The target was a RimI-like enzyme from Actinomycetes, annotated as a relative of the ribosomal protein S18 acetylase, and the binder was a 77-residue minibinder.

Target sequence: MDLRTAKAADLDRIAALDDSFTTDTVFDVVAVPDGFTLRPKPVDPPLHKVFPQDDPDGTVFVAADGSRVRGFVVVDLEDWHRRLVIQQVTVAPGHRGLGIGRALVEHACAHGREHGALTAWLETSTVNVPAIRAYQRMGFTLCGLDTTFYRGTPAEGETALFFARSL

Starting binder sequence: MSADAYNRYQPLSVEPVREGDAYLVTVKAERFGVVRTFRYRFRDDKLELLNGNPEDEKVIKLSRRVHMRVLAKLGLD

Structure prediction before any mutation:
Amino acid sequence: MDLRTAKAADLDRIAALDDSFTTDTVFDVVAVPDGFTLRPKPVDPPLHKVFPQDDPDGTVFVAADGSRVRGFVVVDLEDWHRRLVIQQVTVAPGHRGLGIGRALVEHACAHGREHGALTAWLETSTVNVPAIRAYQRMGFTLCGLDTTFYRGTPAEGETALFFARSL
Amino acid sequence: MSADAYNRYQPLSVEPVREGDAYLVTVKAERFGVVRTFRYRFRDDKLELLNGNPEDEKVIKLSRRVHMRVLAKLGLD
């Protein structure tokens, strides 16, 4: 498995990857005095989330097995506060749970450090519990939330969670 | 997946046409049900927007995707 910068030839392989997920648990955001807490909530039947397919926007790293792309990460560097924004991490369904997502994120974080970034930062939905758990194991911590972030979008009713990790 | 994915121009077509030492690239893209045409000149691995606001964040993001798609279509990189 090779971790490298994507080439234009990789675009169709990236577009072919299934980035949907299924979860039997979501988080509810519960208001408490002077704050919020996350409460796990079972869902039955399991929630299946499908995302629009679109070419990535930003710097893309791929996990490749020869000419086959098994996963990718999309990042962007924000200069003014020296932040690496992780926009997307996708691993092919048949290759999930093998540490590929972690390897991609660590590769992206190394890239960010080399370019002077101080923080890796991302946004994910309260329904994407598999991603949340994976990011927490990678050392990301919840740093904020926005209960109105998805209003007017197909994700309306979900809450945005913001996670960060020092680089 | 970032929520930004819901607030993007969605490319419907990317059409490079050779014009002298450059390519003229026509892009039709949709956002919130409205189709808009963007035109670029591609020369020396650089993509220059010919119409609209090059500092609009959504246009910048579209242009990055167009750039990579043009490279793919032309077999460059």

The site on the target took in a helix carrying Ala8, Leu11 and Asp12, an acidic loop running from Phe51 to Asp57, strand residues including Val60, Gln87, Gln88 and Glu123, and a loop from Phe149 to Ala155. Nothing was measured in a lab, so every structure and every effect here came from computation. Each design was made from, and compared with, the best one so far, called the baseline.

## Design 1: p.Arg65Met

Following p.Arg65Met, the binder was predicted to bind the target much more weakly. Arg65, in the binder's second helix, had lain along target residues Asp54, Asp55, Pro56 and Asp57 and formed a salt bridge with Asp54. With methionine there, the complex could not be modelled reliably. Methionine offered length but no charge, which suggested that the acidic loop needed a positive partner. The baseline stayed.

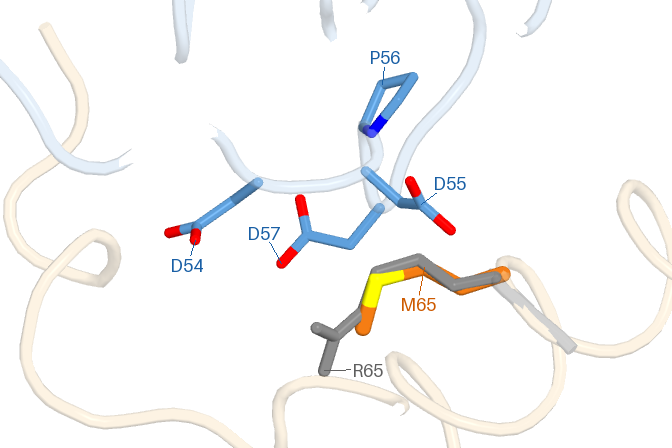
The p.Arg65Met substitution beside target Asp54, Asp55, Pro56 and Asp57, with the old side chain in gray, the new one in orange and target residues in blue. Throughout, dashed lines are the polar contacts of just the one model drawn; the text goes by what most predictions agree on, which may be fewer bonds.

## Design 2: p.Leu71Tyr

The p.Leu71Tyr substitution was evaluated for its effect on binding, and the computed call was unfavorable. Leu71, also in the second helix, had only grazed target Ala8, and the tyrosine version had no trustworthy placement on the target. A bigger, more polar side chain may have fitted poorly, but so slight a contact did not explain the result. Leucine was kept.

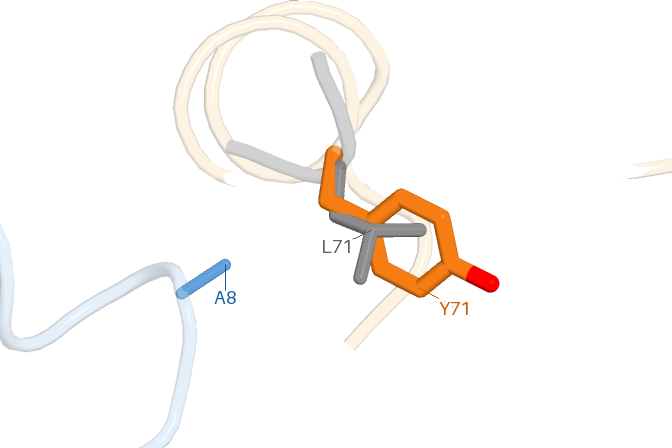
The p.Leu71Tyr substitution near target Ala8.

## Design 3: p.Arg8Glu

With p.Arg8Glu, predicted affinity for the target worsened sharply. Binder Arg8, in a loop, had made a salt bridge with target Asp54 and a hydrogen bond to the backbone of Asp55. No dependable complex emerged for the variant. Glutamate could supply neither interaction and probably added repulsion from the aspartates, so it was dropped.

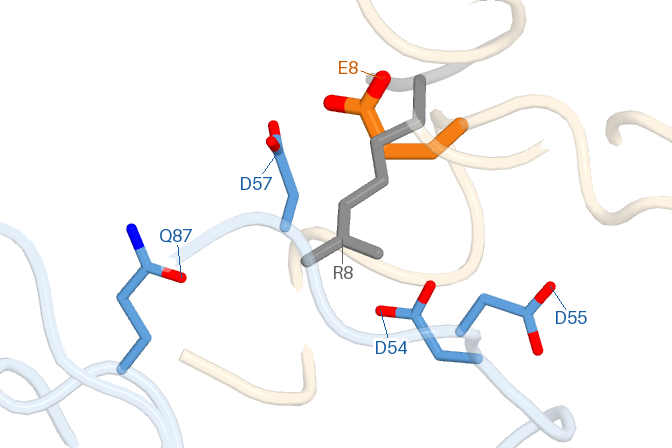
The p.Arg8Glu substitution with target Asp54, Asp55, Asp57 and Gln87.

## Design 4: p.Arg65Asn

After p.Arg65Asn, the binder was expected to bind far more weakly, and its position on the target became uncertain. Asparagine could form hydrogen bonds, but it lacked the charge to pair with target Asp54 and the length to lie along the loop. Polarity alone apparently did not replace arginine, and the baseline stood.

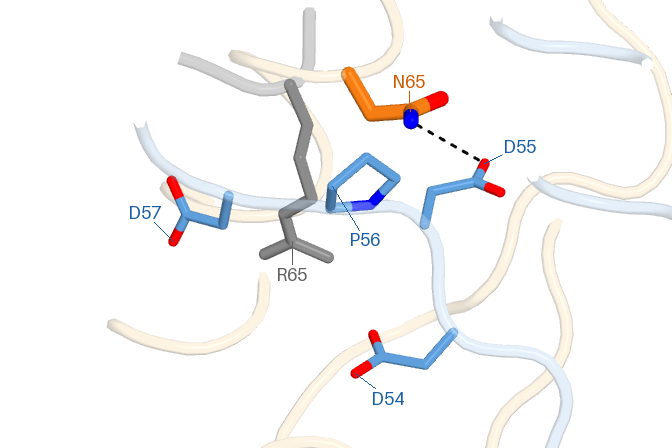
The p.Arg65Asn substitution against target Asp54, Asp55, Pro56 and Asp57.

## Design 5: p.Arg8Asn

For p.Arg8Asn, the predicted effect on binding was strongly unfavorable. The arginine's links to target Asp54 and Asp55 gave way to a model with no clear binding arrangement. Since neutral asparagine also did badly, repulsion was unlikely to be the whole story in design 3. Arginine's charge or reach seemed to matter in this background, and it was retained.

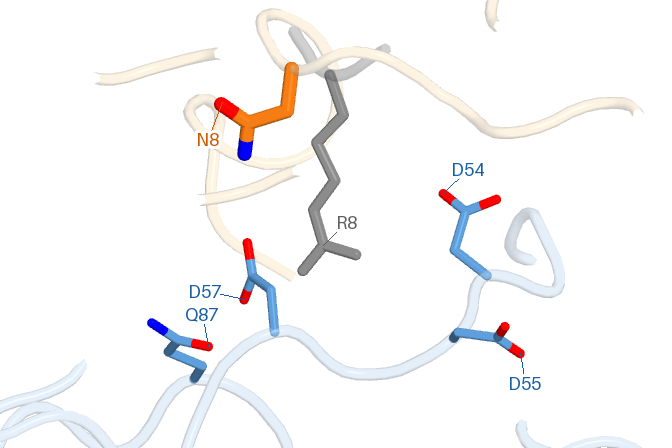
The p.Arg8Asn substitution with target Asp54, Asp55, Asp57 and Gln87.

## Design 6: p.Met1Asn and p.Arg69Lys

With p.Met1Asn and p.Arg69Lys together, computed affinity fell steeply. Met1, at the binder's N-terminus, had rested against target Phe51 and Gln88. Arg69, in the second helix, had touched target Leu11 and formed salt bridges with Asp12 and Asp55.

The variant could not be placed with confidence. Asparagine gave up a hydrophobic side chain, while lysine kept the charge but lost the broad guanidinium group suited to spanning carboxylates. Either could have been responsible, and neither was carried forward.

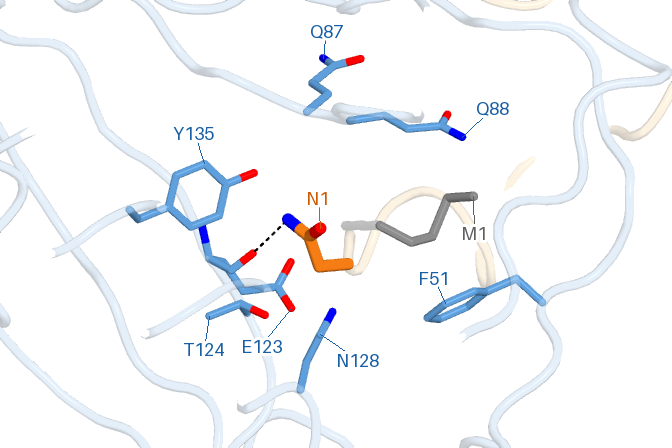
The p.Met1Asn substitution among target Phe51, Gln87, Gln88, Glu123, Thr124, Asn128 and Tyr135.

## Design 7: p.Lys61Leu and p.Arg65Leu

Following p.Lys61Leu and p.Arg65Leu, the binder was predicted to bind more weakly, with no reliable model of the complex. Lys61 had sat against target Asp57, one helical turn from Arg65 and its salt bridge to Asp54. Removing both positive charges beside the acidic loop was a plausible cause, though their shares could not be separated. The contacts did not show why the drop was smaller than for Arg65 substitutions alone. The baseline was unchanged.

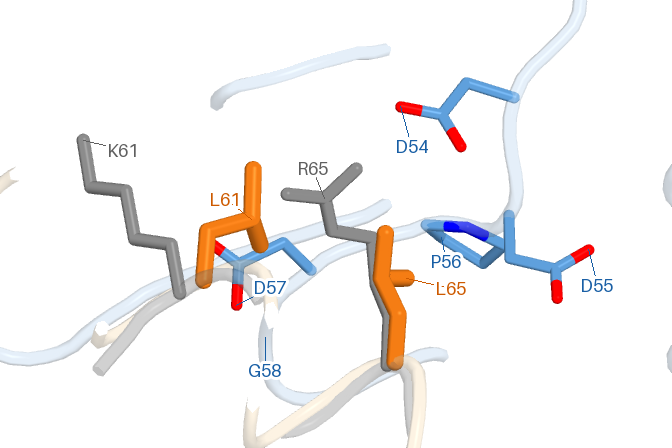
The p.Lys61Leu and p.Arg65Leu substitutions, laid onto the baseline's pose, beside target Asp54 through Gly58.

## Design 8: p.Met68Trp

When p.Met68Trp was evaluated, the computed call was favorable. Met68, in the second helix, had touched target Ala8 and Leu11. Tryptophan kept those partners and also reached Ala6, Lys7 and Val60, so its broad ring probably covered this largely nonpolar patch more fully.

Elsewhere, hydrogen bonds appeared from the binder's Met1 backbone, Asn7 and Arg64 to the backbones of target Gln87, Gly152 and Asp57, respectively. Binder Asp4 was no longer close to the like-charged Asp57, and Lys61 lost touch with that residue too. This became the baseline.

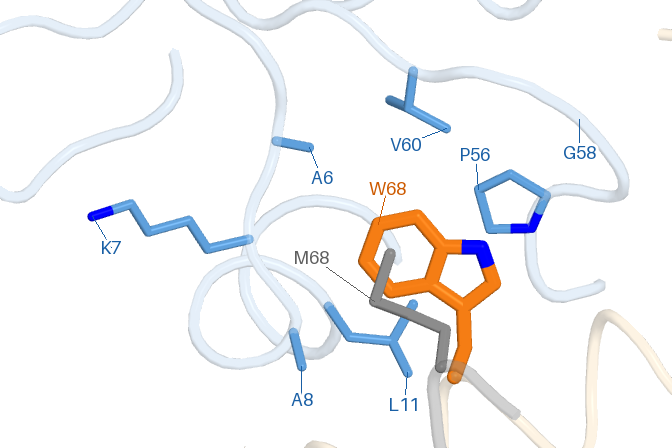
The p.Met68Trp substitution with target Ala6, Lys7, Ala8, Leu11, Pro56, Gly58 and Val60.

## Design 9: p.Pro11Met

With p.Pro11Met, predicted affinity improved. Pro11, in the binder's first strand, had only brushed target Asp54. Methionine lay against Asp54 and Asp55 and made a backbone hydrogen bond to Asp54. Proline has no amide hydrogen to donate, so freeing that backbone group may have helped.

Binder Lys61 regained contact with Asp57, while the new Met1 and Asn7 hydrogen bonds disappeared. So did the salt bridge from Arg8 to Asp54, which was evidently dispensable in this background. The design became the baseline.

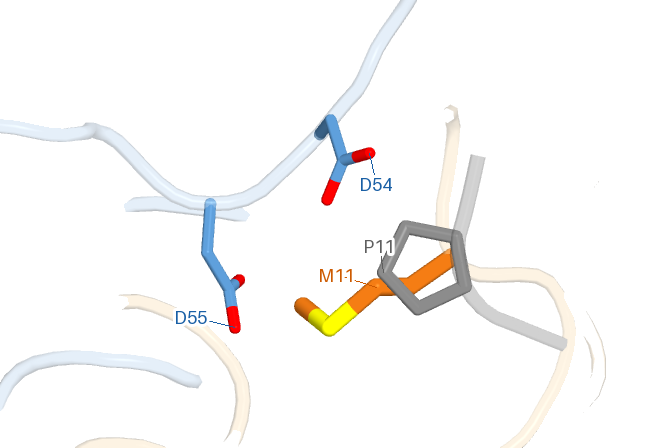
The p.Pro11Met substitution beside target Asp54 and Asp55.

## Design 10: p.Ala5Leu and p.Met11Val

After p.Ala5Leu and p.Met11Val, the binder was expected to bind more strongly. In its first helix, Ala5 had touched target Pro52, and leucine extended to Phe51 as well, a natural partner for a hydrophobic side chain. Val11 gave up contact with Asp55 but stayed against Asp54 and kept the backbone hydrogen bond.

Binder Trp68 picked up target Pro56, Ala72 picked up Leu11, and Tyr6 lost Pro52. Neither substitution could be credited alone, and both entered the baseline.

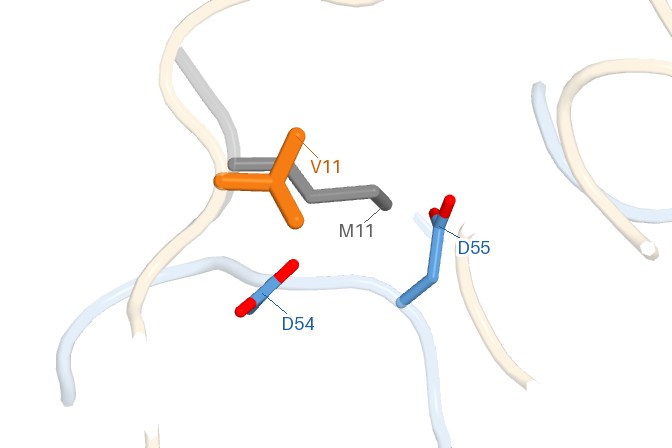
The p.Met11Val substitution beside target Asp54 and Asp55.

## Design 11: p.Met1Pro and p.Val11Ile

For p.Met1Pro with p.Val11Ile, the computed call was strongly unfavorable. Pro1 still met target Phe51 and Gln88, but Ile11 only skimmed Asp54 and Asp55 and lacked valine's backbone hydrogen bond. Binder Arg8 recovered its salt bridge to Asp54 and hydrogen bond to Asp55, without rescuing the design. The lost bond at position 11 was one possible cause and the short, rigid proline another. Both substitutions were discarded.

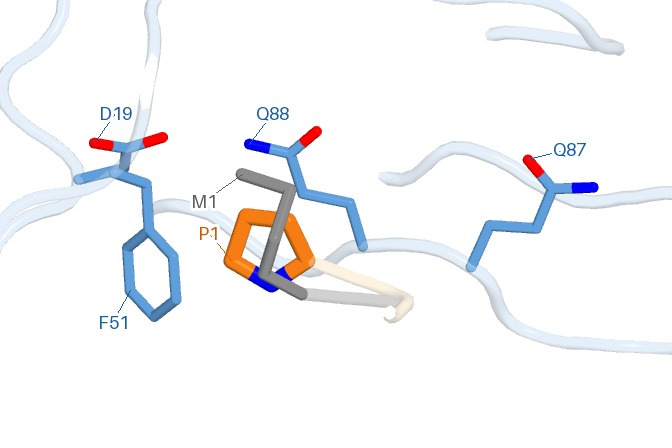
The p.Met1Pro substitution with target Asp19, Phe51, Gln87 and Gln88.

## Design 12: p.Asp77Val

With p.Asp77Val, modelled affinity dropped heavily, and the binding arrangement was left unresolved. In the starting design, the binder's C-terminal Asp77 had lain against target Lys7 and Ala8 and hydrogen-bonded to the Ala8 backbone, but in this baseline it made only glancing contact. Losing a negative charge near Lys7 may have mattered, though the contacts did not account for so large an effect. Aspartate stayed.

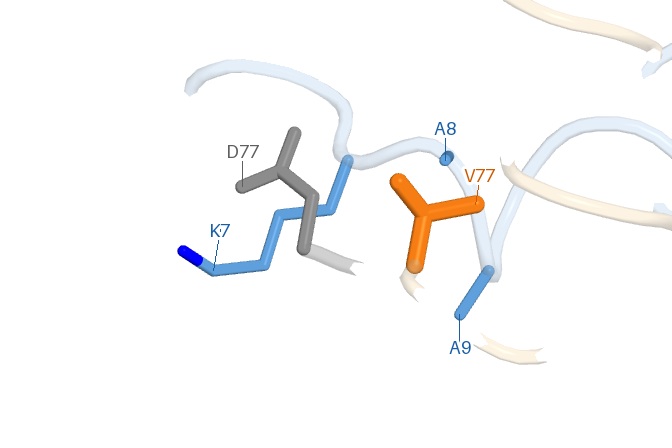
The p.Asp77Val substitution, laid onto the baseline's pose, near target Lys7, Ala8 and Ala9.

## Design 13: p.Met1Phe

Following p.Met1Phe, the binder was predicted to bind much more weakly. Phenylalanine kept contact with target Phe51 but exchanged Gln88 for Tyr150. At the other end of the interface, binder Trp68 lost target Lys7 and Ala8. The rigid ring may have shifted the binder where flexible methionine had fitted, so hydrophobicity alone seemed insufficient. Met1 was kept.

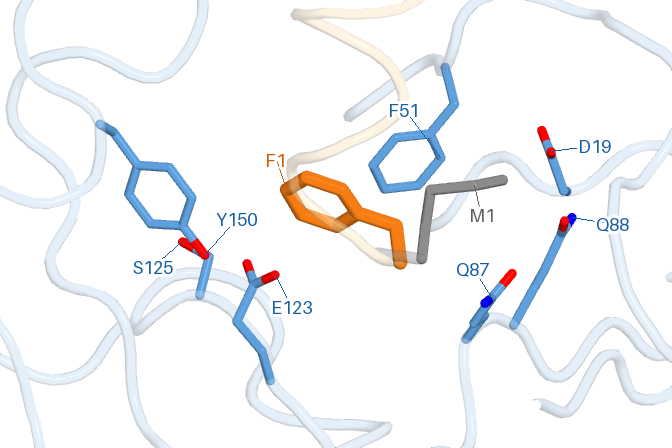
The p.Met1Phe substitution among target Asp19, Phe51, Gln87, Gln88, Glu123, Ser125 and Tyr150.

## Design 14: p.Trp68Leu

The p.Trp68Leu substitution was evaluated, and its predicted effect was strongly unfavorable. Leucine reached only target Ala8 and Leu11, as the original methionine had, giving up Ala6, Lys7, Pro56 and Val60. Together with design 8, this suggested that the patch rewarded a large, flat side chain over a smaller aliphatic one. Tryptophan remained.

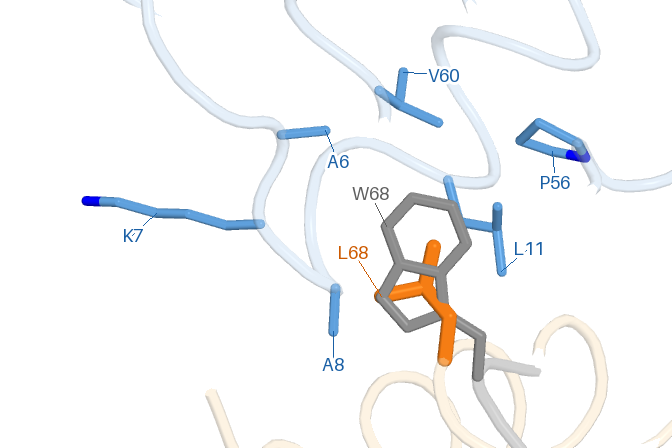
The p.Trp68Leu substitution with target Ala6, Lys7, Ala8, Leu11, Pro56 and Val60.

## Design 15: p.Arg64Phe

With p.Arg64Phe, computed affinity worsened. Arg64, in the second helix, had formed a salt bridge with target Asp57, whereas phenylalanine simply leaned against Asp57 and Gly58. Binder Arg8 and Arg65 gained salt bridges to Asp57, but Lys61 lost contact with it and Asp4 again brought a negative charge close. The rearranged charges apparently did not make up for the original pairing, and the baseline stayed.

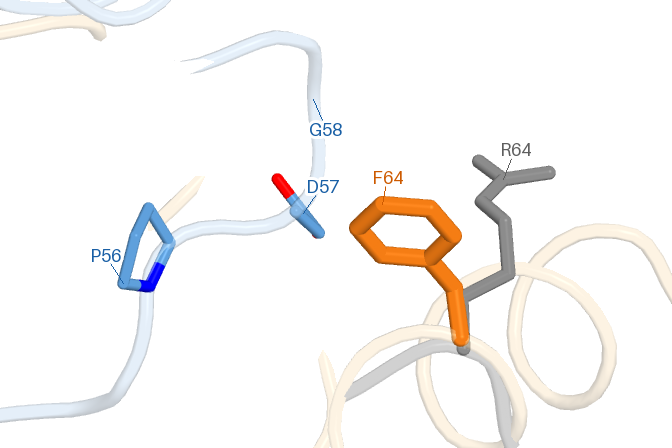
The p.Arg64Phe substitution beside target Pro56, Asp57 and Gly58.

## What the predictions favored

The best overall was design 10, which differed from the start by p.Ala5Leu, p.Pro11Val and p.Met68Trp. Its predicted binding was far better than the starting binder's, and its interface was modelled with confidence.

Final binder sequence: MSADLYNRYQVLSVEPVREGDAYLVTVKAERFGVVRTFRYRFRDDKLELLNGNPEDEKVIKLSRRVHWRVLAKLGLD

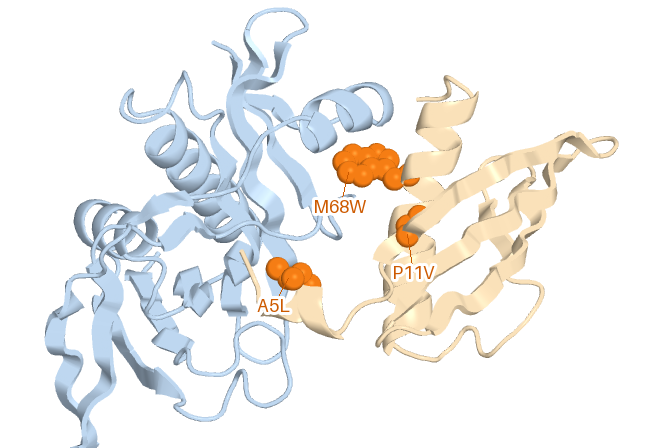
The whole final complex, with the target in pale blue, the binder in pale orange and the side chains that differ from the start as orange spheres.

The predictions favored positive charge on the binder's second helix, facing the target's aspartates: Arg64 with Asp57, Arg65 with Asp54, and Arg69 with Asp12 and Asp55, with Lys61 alongside. The evidence was strongest for Arg65, while Lys61 and Arg69 were changed only in pairs. Next to these, position 68 did best with tryptophan's broad ring over target Ala8, Leu11 and Val60.

Near the binder's N-terminus, the models favored flexible Met1 against target Phe51 and Gln88. The best design also had Leu5 against Phe51 and Pro52, and a residue at position 11 that made a backbone hydrogen bond to Asp54, as methionine and valine did. Binder Ser2, Ala3 and Tyr6 contacted target Gln87, Glu123 and the Phe149 to Ala155 loop, but were never varied.

The predictions argued against neutralizing or reversing the arginines near the acidic loop, including Arg8, and against shrinking Trp68 or putting phenylalanine at position 1. They also disfavored tyrosine at 71 and valine at 77, even though those positions hardly met the target.